Q: A phenylalanine sits on a strand of the target, the molybdopterin synthase sulfur carrier subunit from Pyrenophora tritici-repentis, in a site that mixes hydrophobic and acidic residues.

The target's sequence is: MAPGKAPAGHFSILYFAAASTFTGKTSEHLPAPVRARHVFTMLEERYPGIGDKVLSSCAVTVNLEYVDIGEEDAEQQIEEGDEVAIIPPVSSG

The starting minibinder is: SPQLRAFLEELERKARLKPKRFAVALRGLVAGRYVIFAVVVKRIGDRYHALAAANIYAPGNRNLGGEAEDVSFEELKRFVAENFRKLEQ

Predicted complex (target, then binder):
Amino acid sequence: MAPGKAPAGHFSILYFAAASTFTGKTSEHLPAPVRARHVFTMLEERYPGIGDKVLSSCAVTVNLEYVDIGEEDAEQQIEEGDEVAIIPPVSSG
Amino acid sequence: SPQLRAFLEELERKARLKPKRFAVALRGLVAGRYVIFAVVVKRIGDRYHALAAANIYAPGNRNLGGEAEDVSFEELKRFVAENFRKLEQ
């Protein structure tokens, strides 16, 4: 089922590859606003172990733009209606 | 295919405008199935590193993807095309 529009006060998050396997979902809605660096904290609280297993090597986009969540873009605000994607590598390389 | 060509043209455009890192995505019908396909790219020196990922919303909830490491821009385009073509199967 394709992801639906987020309700008021929420952003959408999309899970690819191992992120989808770990969470058991392809998408969900999470409370907004939140700073980009805190998205990983929010995910760890909901899915214990996801940090080490998935997030340590993933790429992140916000509204289809690459975001360096742990560095240059850590303070970027994720707003209601935004879409975050969690894209881990499929193979080591 | 016209969808792949458009996707590759957007990849080229993004690479010019955002030479350090960028993403290109498609959401919609590919081969009759709703797909969300994303390619995220990082440039280090004159080389590229990329991840491709897709969720295919059809019975079975398939996903696919791949990784390209330390490739030229031409190799990046081939990587993207290869992964995109899997959506058409």

How do they meet?

A: All structures and outcomes here are computed predictions, not measurements. The binder lays its sheet over the target's Phe16, Leu64 and Ile87, while its basic side chains pair with the target's Glu65, Asp68, Glu72, Asp73 and Glu83. Each round alters the best design so far, and changes carry forward only if the result ranks higher.

Q: What does K18N do in a binder loop?

A: Predicted binding is about unchanged. Lys18 forms a salt bridge with the target's Glu65, which the shorter, neutral asparagine only grazes. That bridge seems dispensable here, though a new hydrogen bond from the binder's Lys14 to the target's backbone may compensate.

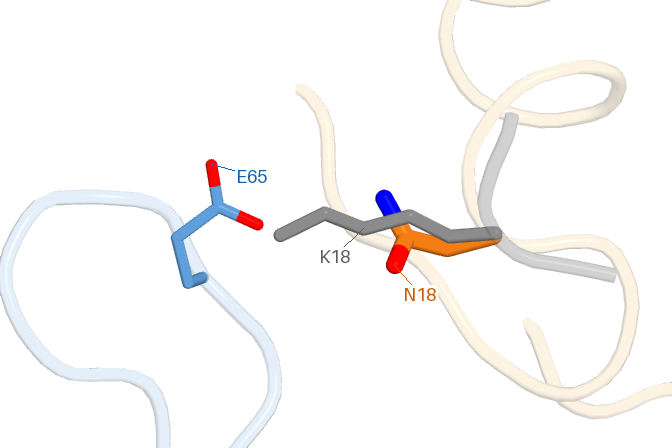
K18N beside the target's Glu65, with the old side chain gray, the new one orange and the target blue. The close-ups each come from a single predicted structure, whose polar contacts are dashed; only those that persist from model to model count as bonds in the text.

Q: And K14I in the first helix, with G66Y in the fourth strand?

A: The pair ranks lower. Isoleucine cannot replace Lys14's salt bridge to the target's Glu65, and the new tyrosine, like the glycine, hardly reaches the target's Val90. Either change could be responsible.

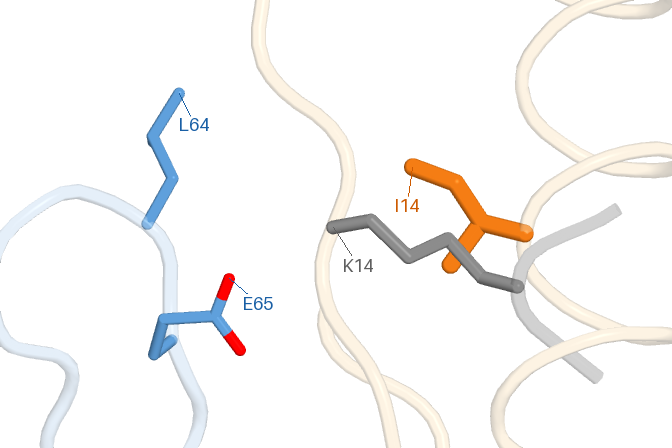
K14I with the target's Leu64 and Glu65.

Q: What about R27N and Y34A, in the first and second strands?

A: This design is predicted to bind worse. Arg27's salt bridge to the target's Glu83 and Tyr34's packing against the target's Ala2 both fade to glancing contact. The replacements may be too short, but their effects cannot be separated.

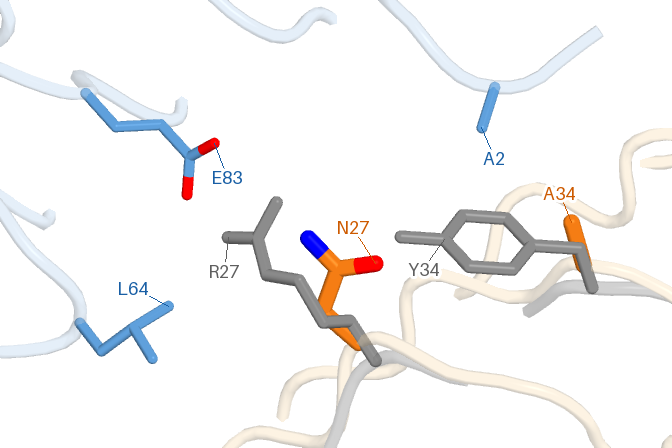
R27N and Y34A with the target's Ala2, Leu64 and Glu83.

Q: How does G65S fare, in the fourth strand?

A: Predicted binding is improved, making this the best design so far. Glycine brushes the target's Val90, and serine adds only a light touch on Ala17. Elsewhere, the binder's Tyr57 gains a hydrogen bond to the target's Thr26, and the binder's Glu67 one to Val90's backbone, while Lys14 loses its salt bridge. Serine is less flexible than glycine and may steady the strand.

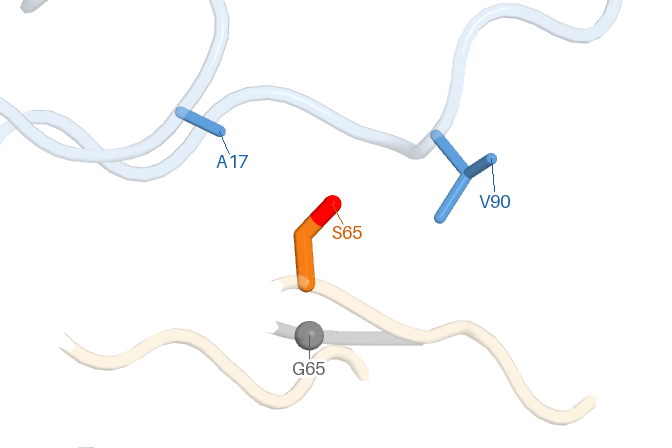
G65S with the target's Ala17 and Val90.

Q: What follows from K18H in the loop and F37L in the second strand?

A: The design ranks about the same. Histidine gives up the salt bridge to the target's Glu65, as asparagine does, and binder position 37 has no lasting target contact with either side chain.

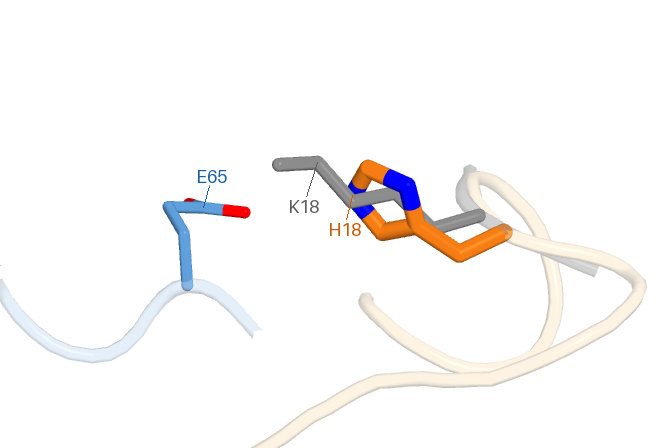
K18H with the target's Glu65.

Q: And V40Y with A54V, in the second and third strands?

A: Predicted binding is greatly reduced. Val40 rests against the target's Ala59 and Tyr66, whereas tyrosine lies against Phe16 and Ile87. The binder shifts, and its Arg21 loses salt bridges to the target's Glu72 and Asp73. Binder position 54 only skims Phe16 either way. The ring may be too bulky for valine's place, although A54V could contribute.

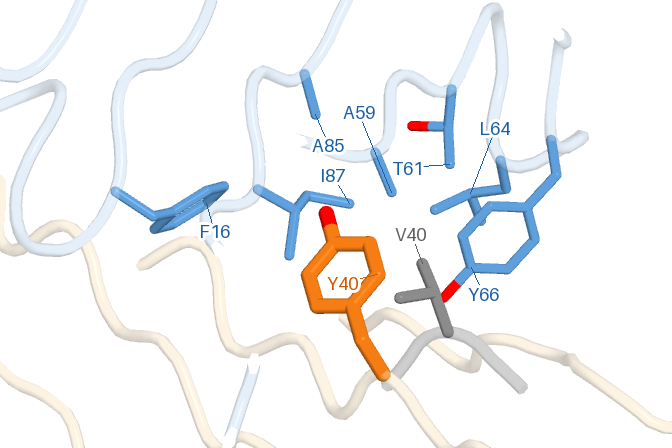
V40Y among target residues including Phe16, Ala59, Tyr66 and Ile87.

Q: What happens with K14L in the first helix and S65Y in the fourth strand?

A: This round ranks far lower. Leucine loses Lys14's faint target contacts. Tyrosine goes well beyond serine's light touch, packing against the target's Ala17, Pro89 and Val90 and hydrogen bonding to Val90's backbone. Yet the binder's Arg21 again parts from Glu72 and Asp73, so accommodating the ring may disturb the fit elsewhere. Neither change is tested alone.

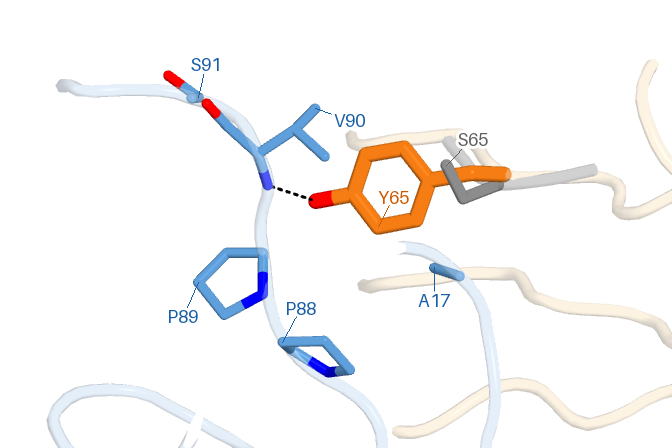
S65Y with the target's Ala17, Pro88, Pro89, Val90 and Ser91.

Q: How about R5E in the first helix and I36Y in the second strand?

A: The result is predicted to bind worse. Binder position 5 stays off the interface. Ile36 lies against the target's Pro3 and Phe16; tyrosine keeps Phe16 but trades Pro3 for Leu14 and Leu64. The same Arg21 bridges disappear. A large ring may fit poorly here, though the charge reversal at position 5 could also matter.

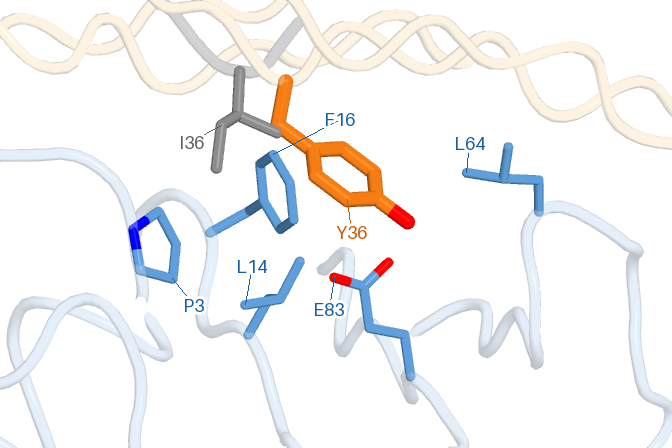
I36Y with the target's Pro3, Leu14, Phe16, Leu64 and Glu83.

Q: What do A38M and L64I do, in the binder's second and fourth strands?

A: Predicted binding is slightly improved, and both carry forward. Ala38 scarcely reaches the target's Ile87, while methionine settles against the target's Phe16, Thr61, Leu64 and Ile87. Its flexible, nonpolar chain plausibly fills space that alanine leaves empty. Binder position 64 makes no steady contact before or after, so A38M is the likelier contributor, though it is not isolated.

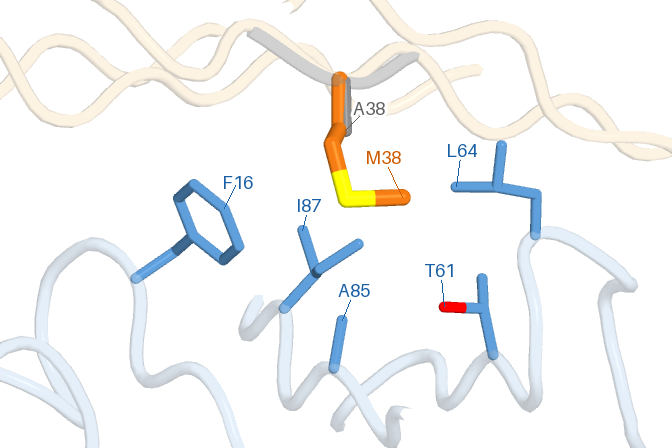
A38M with the target's Phe16, Thr61, Leu64, Ala85 and Ile87.

Q: And R85E with E88L, in the second helix?

A: The ranking hardly moves. Neither binder position engages the target before or after, which may be why altering their charges matters little.

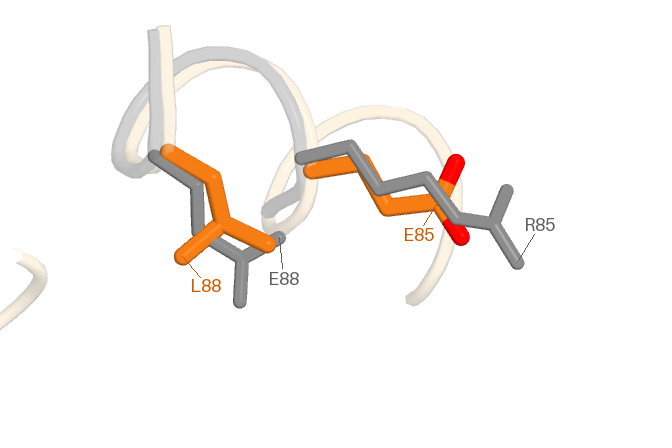
R85E and E88L, with no target residue near enough to draw.

Q: What about M38F in the second strand and N63I in the fourth?

A: Predicted binding stays level. Phenylalanine keeps methionine's partners and adds the target's Leu14 and Ala85. The binder's Ile63 grazes the target's Ala17 and Ser20, where asparagine has no steady contact. Once the space at position 38 is filled, more packing may add little.

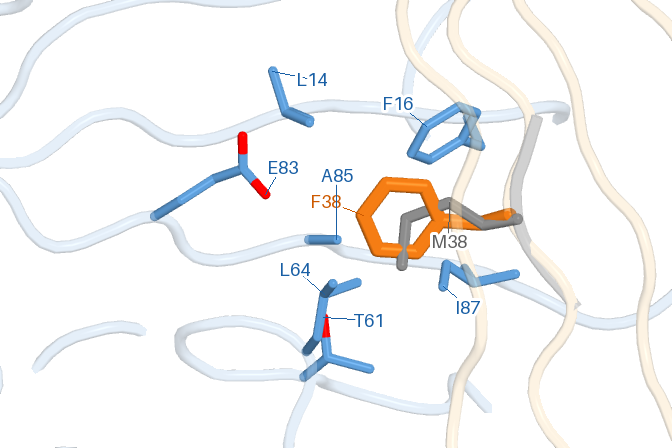
M38F among target residues including Leu14, Phe16, Ala85 and Ile87.

Q: How does A58G, in a binder loop, compare?

A: It ranks about the same. Neither alanine nor glycine holds a contact with the target, so the methyl group appears unimportant.

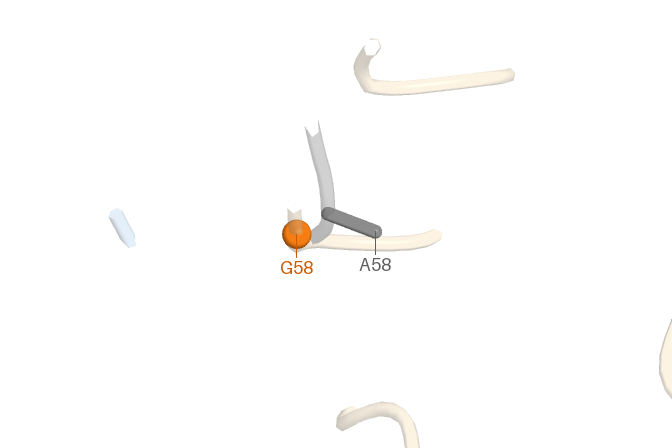
A58G, with no target residue within drawing range.

Q: What comes of L51R in the third strand and S65P in the fourth?

A: Predicted binding is reduced. Leu51 sits against the target's Ile87 and Pro89. Arginine keeps these, adds Pro88, and hydrogen bonds to the target's backbone at Ser57 and Ile87, but placing a charge on this nonpolar surface may be costly. The binder's Pro65 loses serine's touch on the target's Ala17 and, lacking a backbone NH, may disrupt the strand. Either could explain the drop.

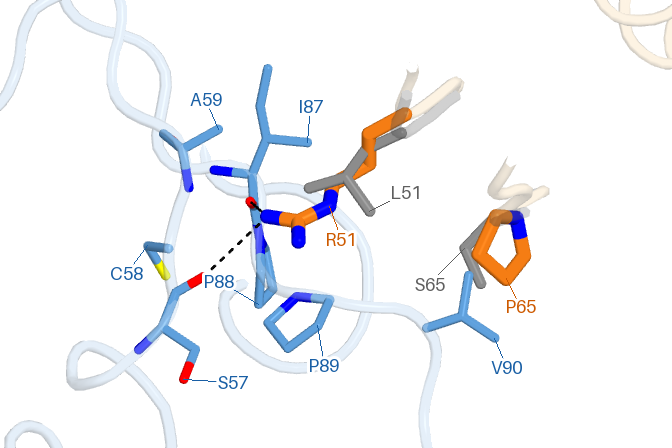
L51R and S65P among target residues including Ser57, Ile87, Pro89 and Val90.

Q: And R27Y in the first strand, with D46S in a loop?

A: This pair is predicted to bind better and joins the best design so far. Arg27's salt bridge to the target's Glu83 gives way to a tyrosine that both hydrogen bonds to it and packs against it. The binder's Val40 and Lys42 also gain packing on the target's Ile87 and Tyr66, respectively. Binder position 46 stays out of contact, which points toward the tyrosine without proving it.

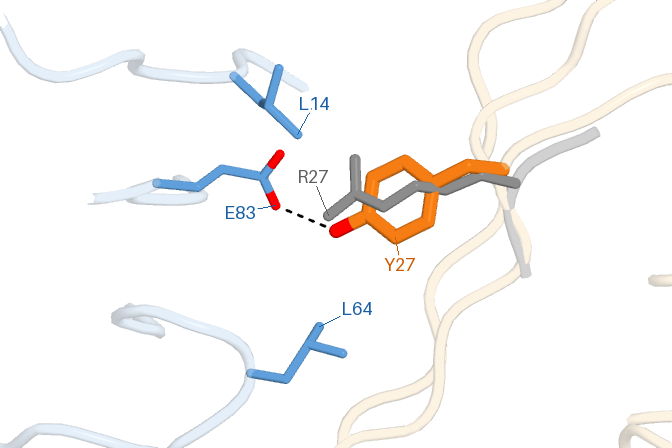
R27Y with the target's Leu14, Leu64 and Glu83.

Q: What about M38L in the second strand and E82K in the second helix?

A: Predicted binding is essentially unchanged. Leucine retains the target's Phe16 and Ile87 but loses Leu64 and Ala85. Binder position 82, previously out of contact, now hydrogen bonds to the backbone of the target's Gly93. Leucine may suffice, or the changes may offset each other.

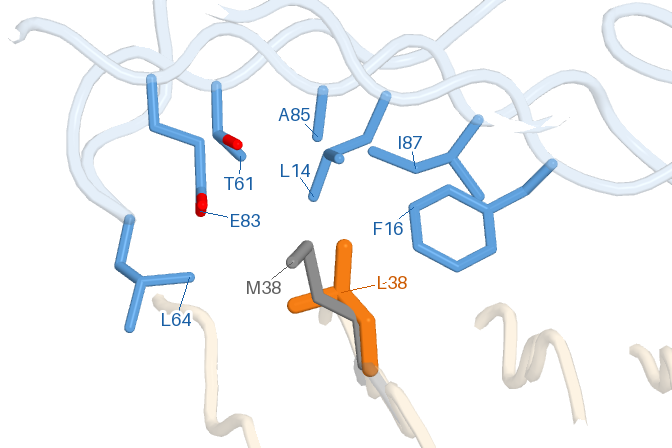
M38L among target residues including Phe16, Leu64, Ala85 and Ile87.

Q: What does L17K do in the first helix?

A: It leaves the ranking much as it is. Neither side chain makes a stable target contact. The neighboring Lys18 loses its bridge to the target's Glu65, again at no evident cost.

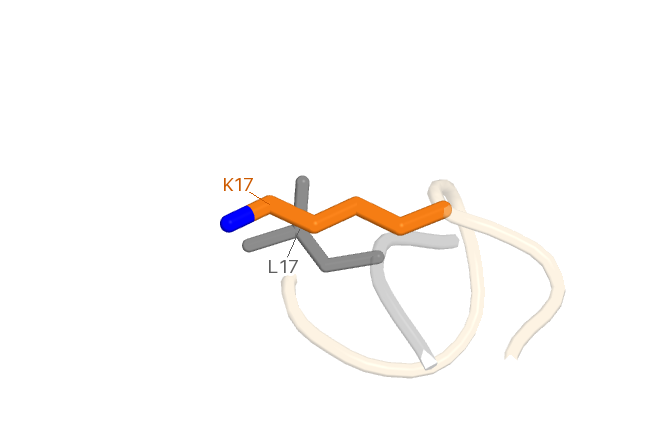
L17K, with no target residue close enough to show.

Q: And K18Y in the loop, with R21V in the first strand?

A: The design ranks lower. Tyr18 loses the target's Glu65, while Val21 still leans on the target's Tyr66 but cannot keep arginine's salt bridge to Asp73. Since other replacements of Lys18 are tolerated, losing Arg21 beside this acidic loop is the more probable cause.

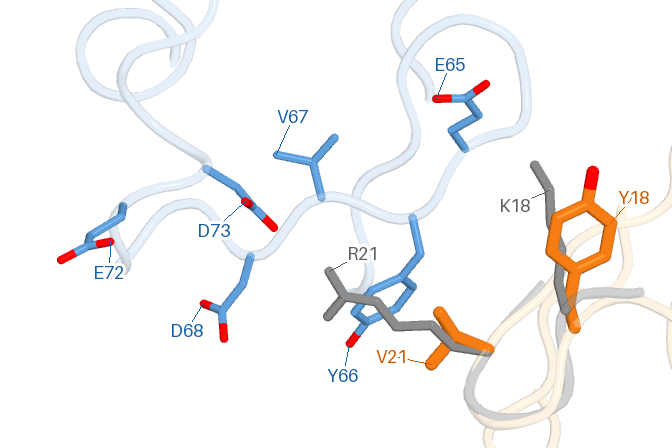
R21V and K18Y among target residues including Glu65, Tyr66, Asp68, Glu72 and Asp73.

Q: Which design is best overall?

A: The one carrying G65S, A38M, L64I, R27Y and D46S. It is predicted to bind far better than the start, with a confidently modelled interface.

Its sequence is: SPQLRAFLEELERKARLKPKRFAVALYGLVAGRYVIFMVVVKRIGSRYHALAAANIYAPGNRNISGEAEDVSFEELKRFVAENFRKLEQ

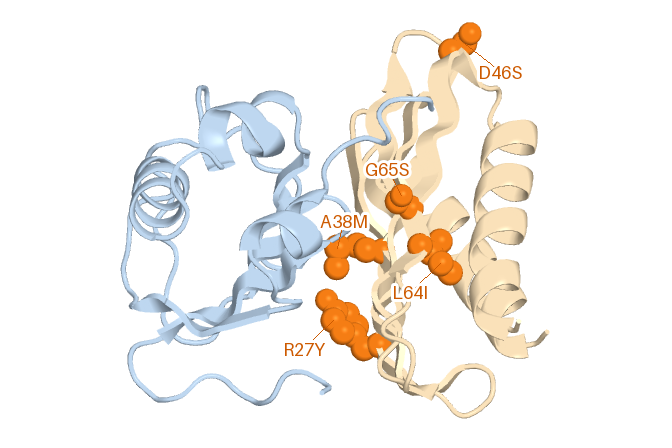
The final complex, with the target pale blue, the binder pale orange and the side chains that differ from the start as orange spheres.

Q: What does this target want from a binder?

A: The predictions favor a nonpolar sheet face over the target's Phe16, Leu64 and Ile87, supplied by the binder's Ala23, Ala25, Ile36, Met38, Val40, Leu51 and Ala53. Position 38 appears to suit a larger hydrophobic residue, with methionine, phenylalanine and leucine designs ranking alike.

Around that core, they favor the binder's Arg21 by the target's Tyr66 and Asp73, tyrosine at position 27 against the target's Glu83, and a small serine at position 65. The binder's Asn55, Tyr57 and Glu67 add hydrogen bonds, though no round changes them.

They disfavor designs with tyrosine at binder positions 36, 40 or 65, arginine at 51 together with proline at 65, or shortened side chains at 21 or at 27 and 34. These warnings all come from paired changes, but they suggest that extra local contacts are worth little if the rest of the interface loses its fit.